# Substitutions in a minibinder against an AbiEi antitoxin C-terminal domain-containing protein

The target is an AbiEi antitoxin C-terminal domain-containing protein from ecological metagenomes.

Target sequence: MFGIRKEWIEEAQINITDKEKTIIDCLDIPQYCGGIIEVAKALKNNKFDRKKLENYAQRIGNSGVLRRLGYLYELLNIKIKLPKLNIRNYLLLDPTMPKKGPESAKWRLIINLDEKVLGEFE

Starting binder: SRERRRRRYLRRILRAARAELRRRGLDPDEYDIDHLRLILHPDPDSPTGALAAMVDVRKDGKTIRLLLSKADILAVDDDDD

Structure prediction before any mutation:
């Protein structure tokens, strides 16, 4: 198990995700995390350890995480080191939104989220 | 401080998990908290979104995953005695 830390809270030792793992989990299961807009908002407005993000994205075993993270960082003009993807199938950028939008051949994503919406969050 | 506020919010999450177990007719004292996953949640008043939680609780080798919204977490201060 990775991206967790043990803390004592009210007499219990609890395994808690760090902030980079929260981002990765939300890229993995966007429907439980307010969709990809909330991830983009968090990436734009906070500092994250990029080495942790790179490591966690590779370890979680879901290429959708790698594709979504890579796309979002390109959109935010932030450099991140991710492995090359040899994947032919397309996924939705945001599985909580309708299947409609242009394709990103680089990331094998259907961009079903208006990129202008990212600017509305500050 | 930011760390003090964070620990207070984590305590609220644990209390909200216990309240949810009680709402389901279960005895929280019979369960152990296994994992707490902080997740993003929409909040128009927050530039980063609000944190919500998925809390895994365990009894006799069986695990239940509780999904707690920000509203669930903030509500417990009035009722957690």
């Amino acid at each position: 198990m990775f991206g967790i830390r043990k803390e004592w809270i009210e007499e219990a030792q609890i395994n808690i995700t760090d902030k980079e793992k929260t981002i990765i989990d939300c890229l993995d299961i966007p429907q439980y995390c307010g969709g990809i807009i909330e991830v983009a908002k968090a990436l734009k407005n906070n500092k994250f350890d990029r080495k942790k993000l790179e490591n966690y994205a590779q370890r979680i075993g879901n290429s959708g995480v790698l594709r979504r993270l890579g796309y979002l960082y390109e959109l935010l003009n932030i450099k991140i080191k991710l492995p090359k993807l040899n994947i032919r199938n397309y996924l939705l950028l945001d599985p909580t939104m309708p299947k409609k939008g242009p394709e990103s051949a680089k990331w094998r994503l259907i961009i079903n989220l208006d990129e202008k919406v990212l600017g509305e969050f500050e | 401080s930011r760390e003090r506020r964070r620990r207070r919010y984590l305590r609220r999450i644990l209390r909200a998990a216990r309240a949810e177990l009680r709402r389901r007719g279960l005895d929280p004292d019979e369960y152990d908290i296994d994992h707490l996953r902080l997740i993003l949640h929409p909040d128009p008043d927050s530039p980063t979104g609000a944190l919500a939680a998925m809390v895994d609780v365990r009894k006799d080798g069986k695990t239940i995953r509780l999904l707690l919204s920000k509203a669930d977490i903030l509500a417990v201060d009035d009722d957690d005695d």

All structures and outcomes here are computed predictions, and real binding may differ.

1. H35N changes a histidine in the binder's first strand that rests against target M1 and N15. Predicted binding holds relative to the baseline, the best design so far, which here is the starting binder. The asparagine hydrogen-bonds to target N15, perhaps offsetting contacts lost with target M1, G34 and A42 as the binder shifts. The substitution is not kept.

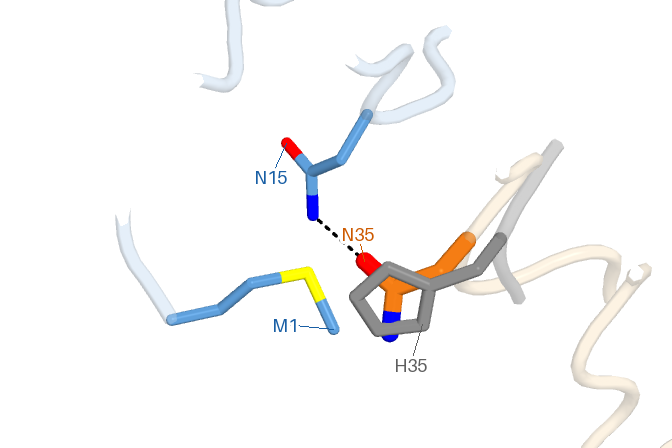
H35N beside target M1 and N15, with the old side chain in gray, the new one in orange and target residues in blue. Dashes in these pictures mark polar contacts in a single prediction; the description keeps to bonds found in a majority of the models.

2. L67H replaces a leucine in the binder's third strand that lies against target Y32. This mutant is predicted to bind worse than the baseline and is dropped. Histidine still touches Y32, and binder R11 gains a salt bridge to target E10, but contacts with target G34 and A42 disappear. A polar ring may suit the tyrosine less well than a hydrophobic chain does.

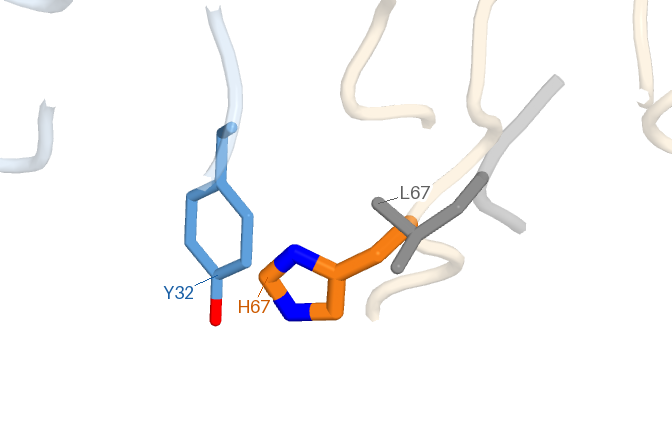
L67H beside target Y32.

3. R11Q removes a charge from the binder's first helix, where the arginine packs against target I9 and E10. The modelled complex is likely looser than with the baseline, so R11 stays. Glutamine touches the same residues, but the binder moves, breaking its R15 salt bridge to target E10 and its L38 backbone hydrogen bond to target T17. A positive charge near E10 may help position the helix.

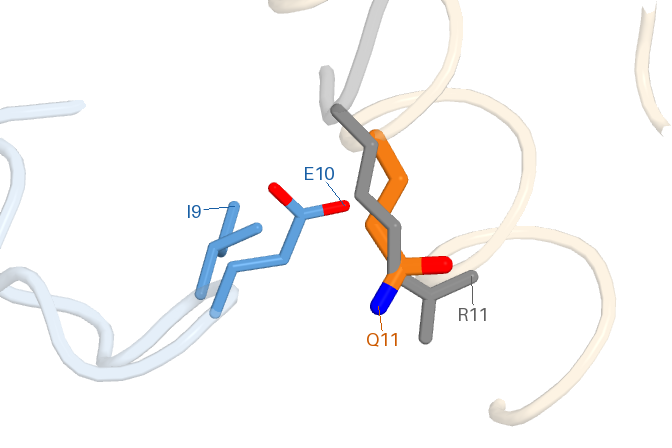
R11Q with target I9 and E10.

4. R11H puts a ring in place of that same arginine on target I9 and E10. Predicted binding worsens, and R11 again stays. Histidine keeps the packing and adds a hydrogen bond to E10, yet the binder shifts and loses the same contacts as with glutamine. Both mutants suggest that arginine's length or charge matters here.

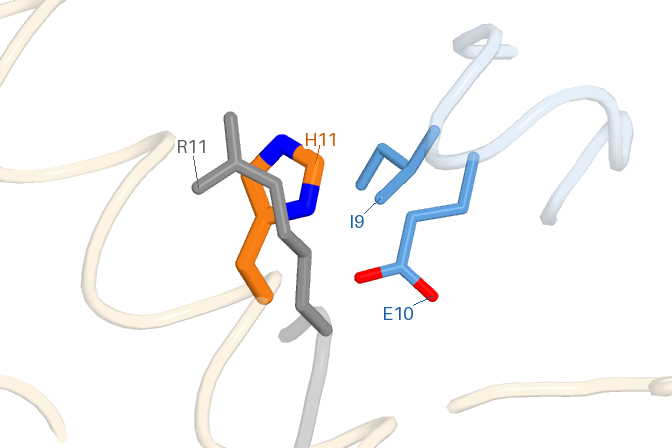
R11H with target I9 and E10.

5. R37E reverses the charge of a binder residue in the first strand that leans on target T17. The mutant is expected to bind worse and is discarded. It cannot be placed reliably on the target, so its contacts are unknown. Repulsion from nearby target D25 is one possible cause.

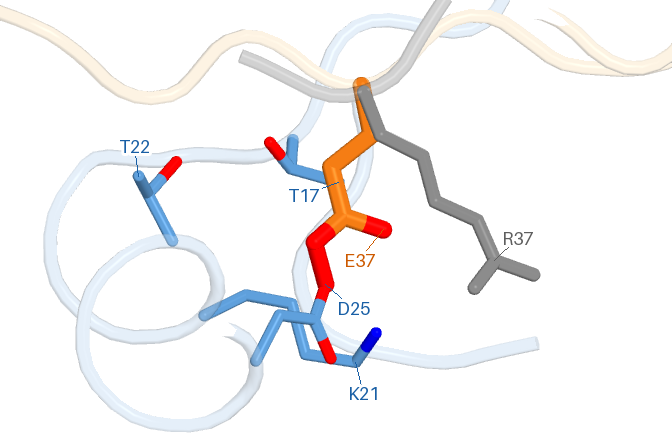
R37E among target T17, K21, T22 and D25.

6. R15T replaces the arginine in the binder's first helix that forms a salt bridge with target E10. The computed complex is likely looser, and the baseline is unchanged. Threonine makes no lasting contact, and in the shifted pose binder L36 loses its packing on target I16 and its backbone hydrogen bond with target T17. Threonine's poor fit to helices may contribute.

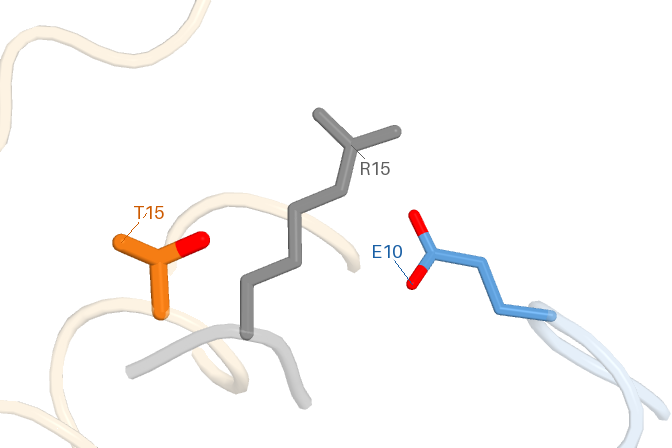
R15T with target E10.

7. I39L alters a binder loop residue that touches target C33. Predicted binding improves, and this mutant becomes the baseline. Leucine keeps that contact and also reaches C26 in a target helix. Moving the side chain's branch one carbon outward probably lets it fit the nonpolar surface around these cysteines more closely.

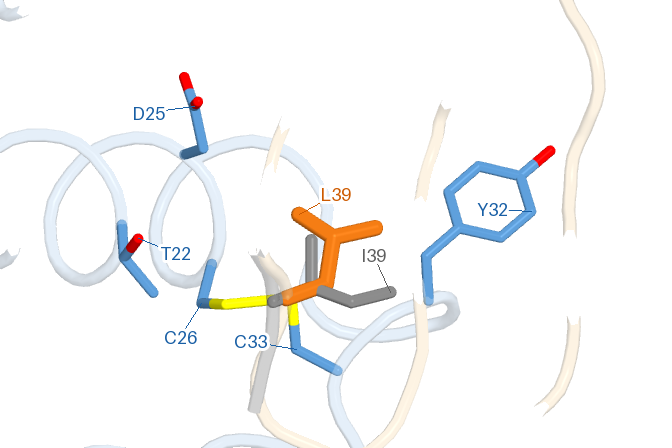
I39L among target T22, D25, C26, Y32 and C33.

8. R6V, made on the I39L baseline, replaces an arginine in the binder's first helix that pairs with target E7 but also sits near the positive target R5. The mutant is predicted to bind about equally and is not kept. Valine has no stable contact with the target, so the lost attraction and the relieved repulsion may roughly cancel.

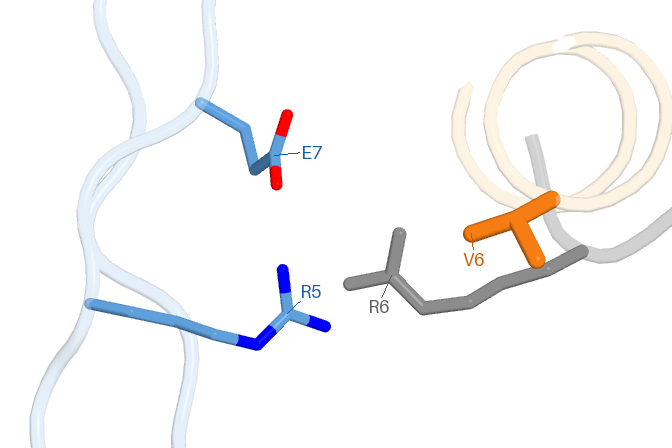
R6V with target R5 and E7.

9. I33L changes a residue in the binder's first strand that packs against target I14. The modelled complex is likely no different in strength from the baseline, which keeps I33. Leucine makes the same contact, suggesting that either hydrophobic shape serves here.

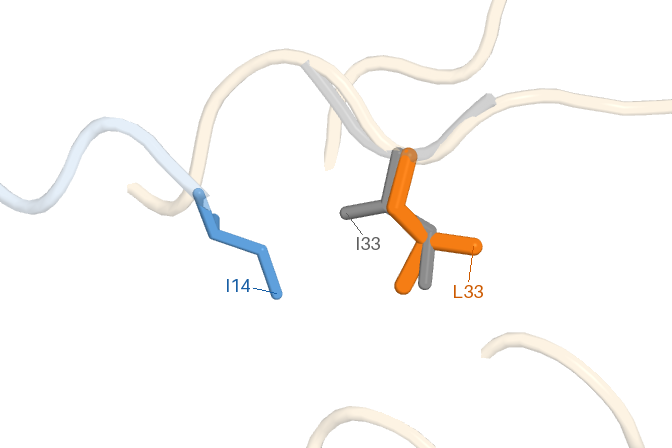
I33L beside target I14.

10. L67M returns to the binder leucine lying on target Y32. Predicted binding holds, and L67 stays. Methionine also rests on the tyrosine. Taken with L67H, this suggests that the position prefers a nonpolar side chain but allows some freedom of shape.

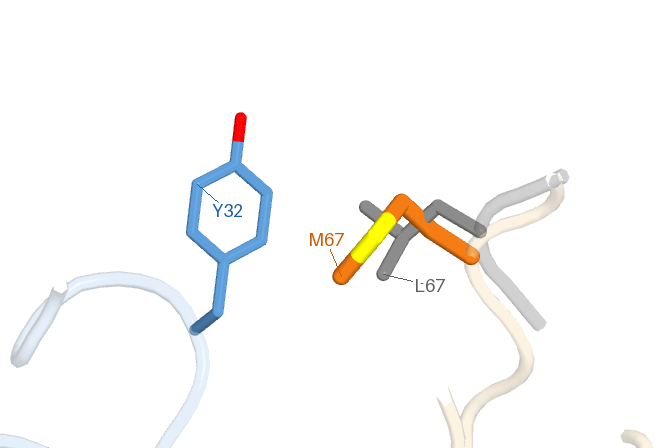
L67M beside target Y32.

11. R37N puts a short, neutral side chain in place of the binder arginine on target T17. The mutant is expected to bind far worse and is dropped. Asparagine still touches T17 and hydrogen-bonds to target D25, but the pose changes and binder L40 loses contact with target C26 and V39. As glutamate also fares poorly, a long, positive side chain may help seat this strand and the following loop.

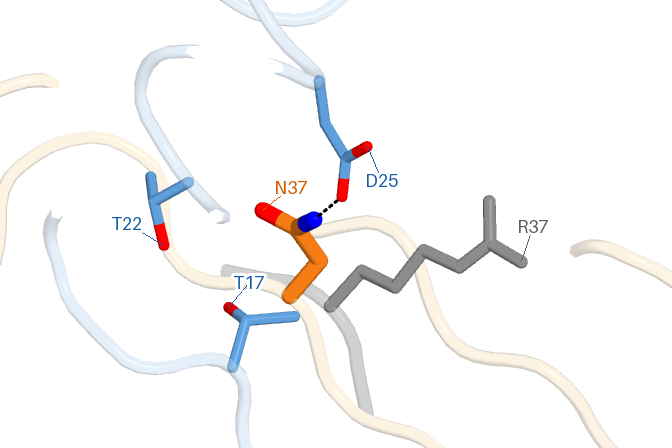
R37N among target T17, T22 and D25.

12. L36H replaces a leucine in the binder's first strand whose backbone pairs with target N15 and T17 while its side chain lies on target I16. The complex is predicted to be much looser, so the baseline stands. No reliable binding arrangement emerges. A plausible reason is the cost of burying a polar side chain against hydrophobic residues of the target strand.

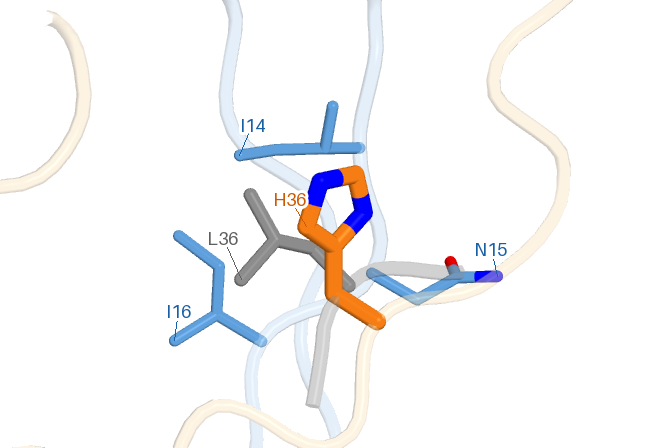
L36H alongside target I14, N15 and I16.

13. R15E reverses the charge of the binder arginine that pairs with target E10. Predicted binding holds, and the substitution is not kept. Glutamate makes no lasting contact, so the salt bridge appears dispensable on this baseline. The setback with R15T may therefore owe more to threonine's effect on the helix, although that mutant also lacks I39L.

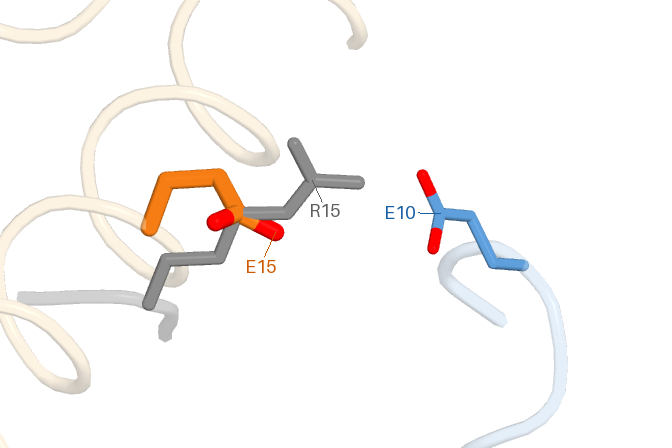
R15E with target E10.

14. L39D introduces a charge where the binder's loop leucine covers target C26 and C33. The mutant is predicted to bind worse, so L39 stays. Aspartate leaves the cysteines and only grazes target R5 and K19. The displaced binder finds new contacts through P47 and M54, but loses backbone hydrogen bonds to target N15 and T17. The cysteine patch probably needs a nonpolar partner.

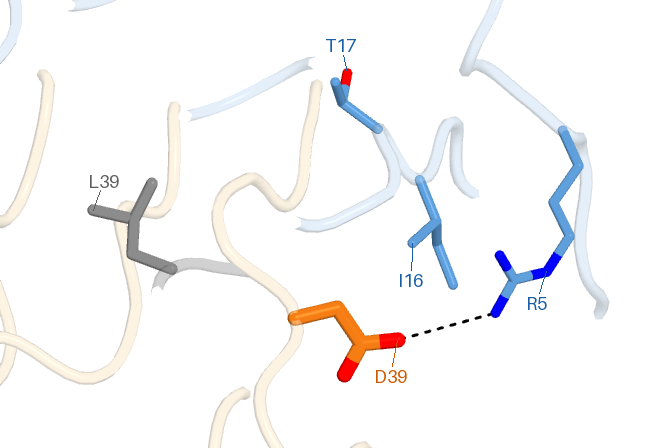
L39D with target R5, I16 and T17, the old binder overlaid on the new pose.

15. P42V replaces a binder loop proline that touches target E38. The modelled complex is likely about as tight as the baseline, which keeps P42. Valine makes no consistent contact with the target, suggesting that the proline's contact contributes little.

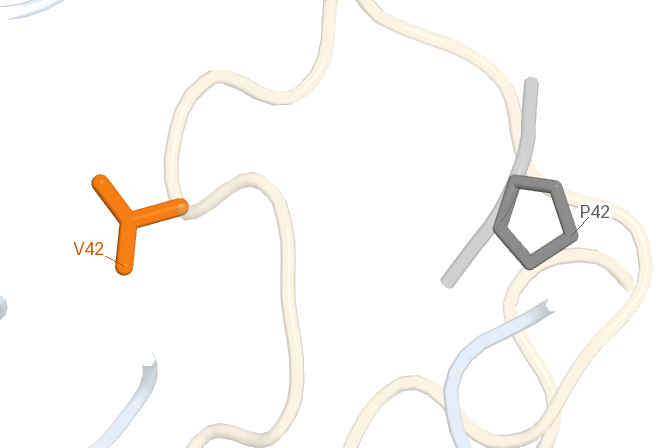
P42V with the old binder overlaid on the new pose and no target residue near enough to draw.

16. L36W enlarges the binder leucine that lies on target I16 and pairs its backbone with target N15 and T17. Predicted binding worsens, and the mutant is dropped. Tryptophan keeps these interactions and reaches target I14, but binder I33, L39 and L40 lose their contacts with target I14, C26 and E38, respectively. The double ring may be too bulky to fit without disturbing the rest of the interface.

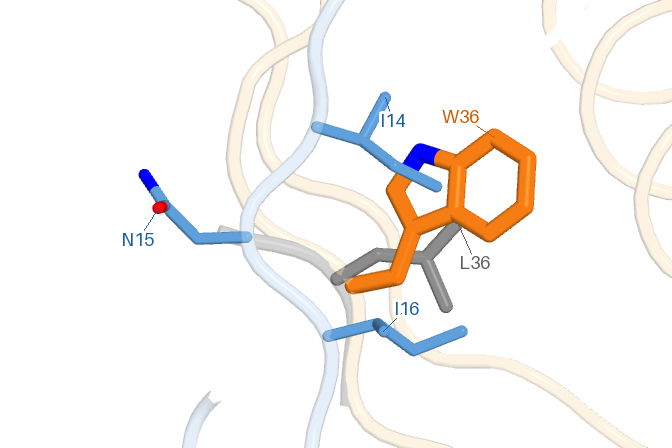
L36W alongside target I14, N15 and I16.

17. L36F puts a phenyl ring in place of the same leucine on target I16. The mutant is predicted to bind far better and becomes the baseline. Phenylalanine covers target I14 and I16 with the backbone pairing intact, and binder L14 gains a contact with target E10. Less polar than histidine and smaller than tryptophan, it probably fills space that leucine leaves empty without crowding the site.

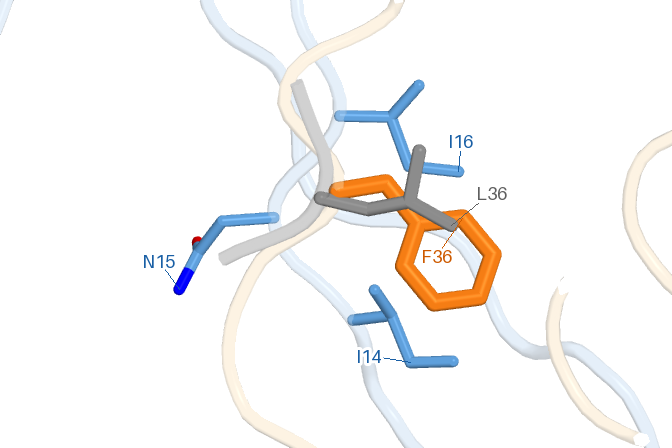
L36F alongside target I14, N15 and I16.

The best design overall carries L36F+I39L and is predicted to bind far better than the starting binder.

Final binder: SRERRRRRYLRRILRAARAELRRRGLDPDEYDIDHFRLLLHPDPDSPTGALAAMVDVRKDGKTIRLLLSKADILAVDDDDD

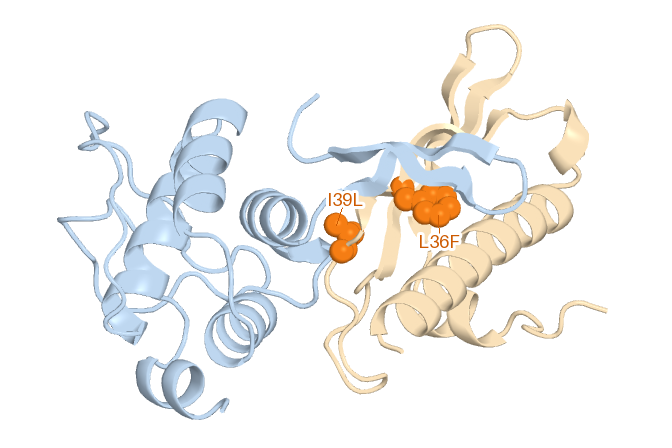
The final complex, with the target in pale blue, the binder in pale orange and the L36F+I39L side chains as orange spheres.

The predictions favor a binder whose first strand pairs with the target backbone at N15 and T17, with hydrophobic side chains packed around it. Binder position 36 does best with phenylalanine over target I14 and I16, and position 39 with leucine on target C26 and C33. In the final model, binder L10 and L14 also cover target I9, L38 meets target I16, and L40 sits among target T22, C26, E38, V39 and A42, though no substitution tests these leucines.

Arginine is favored at binder position 11, beside target E10, and at position 37, where it forms a salt bridge with target D25 in the final model. Binder position 67 accepts leucine or methionine, and positions 6, 33, 35 and 42 tolerate the one substitution tried at each. The predictions argue against histidine or tryptophan at binder position 36, aspartate at 39, histidine at 67, threonine at 15, and trading the arginine at 11 or 37 for a shorter polar residue, even one that adds a hydrogen bond.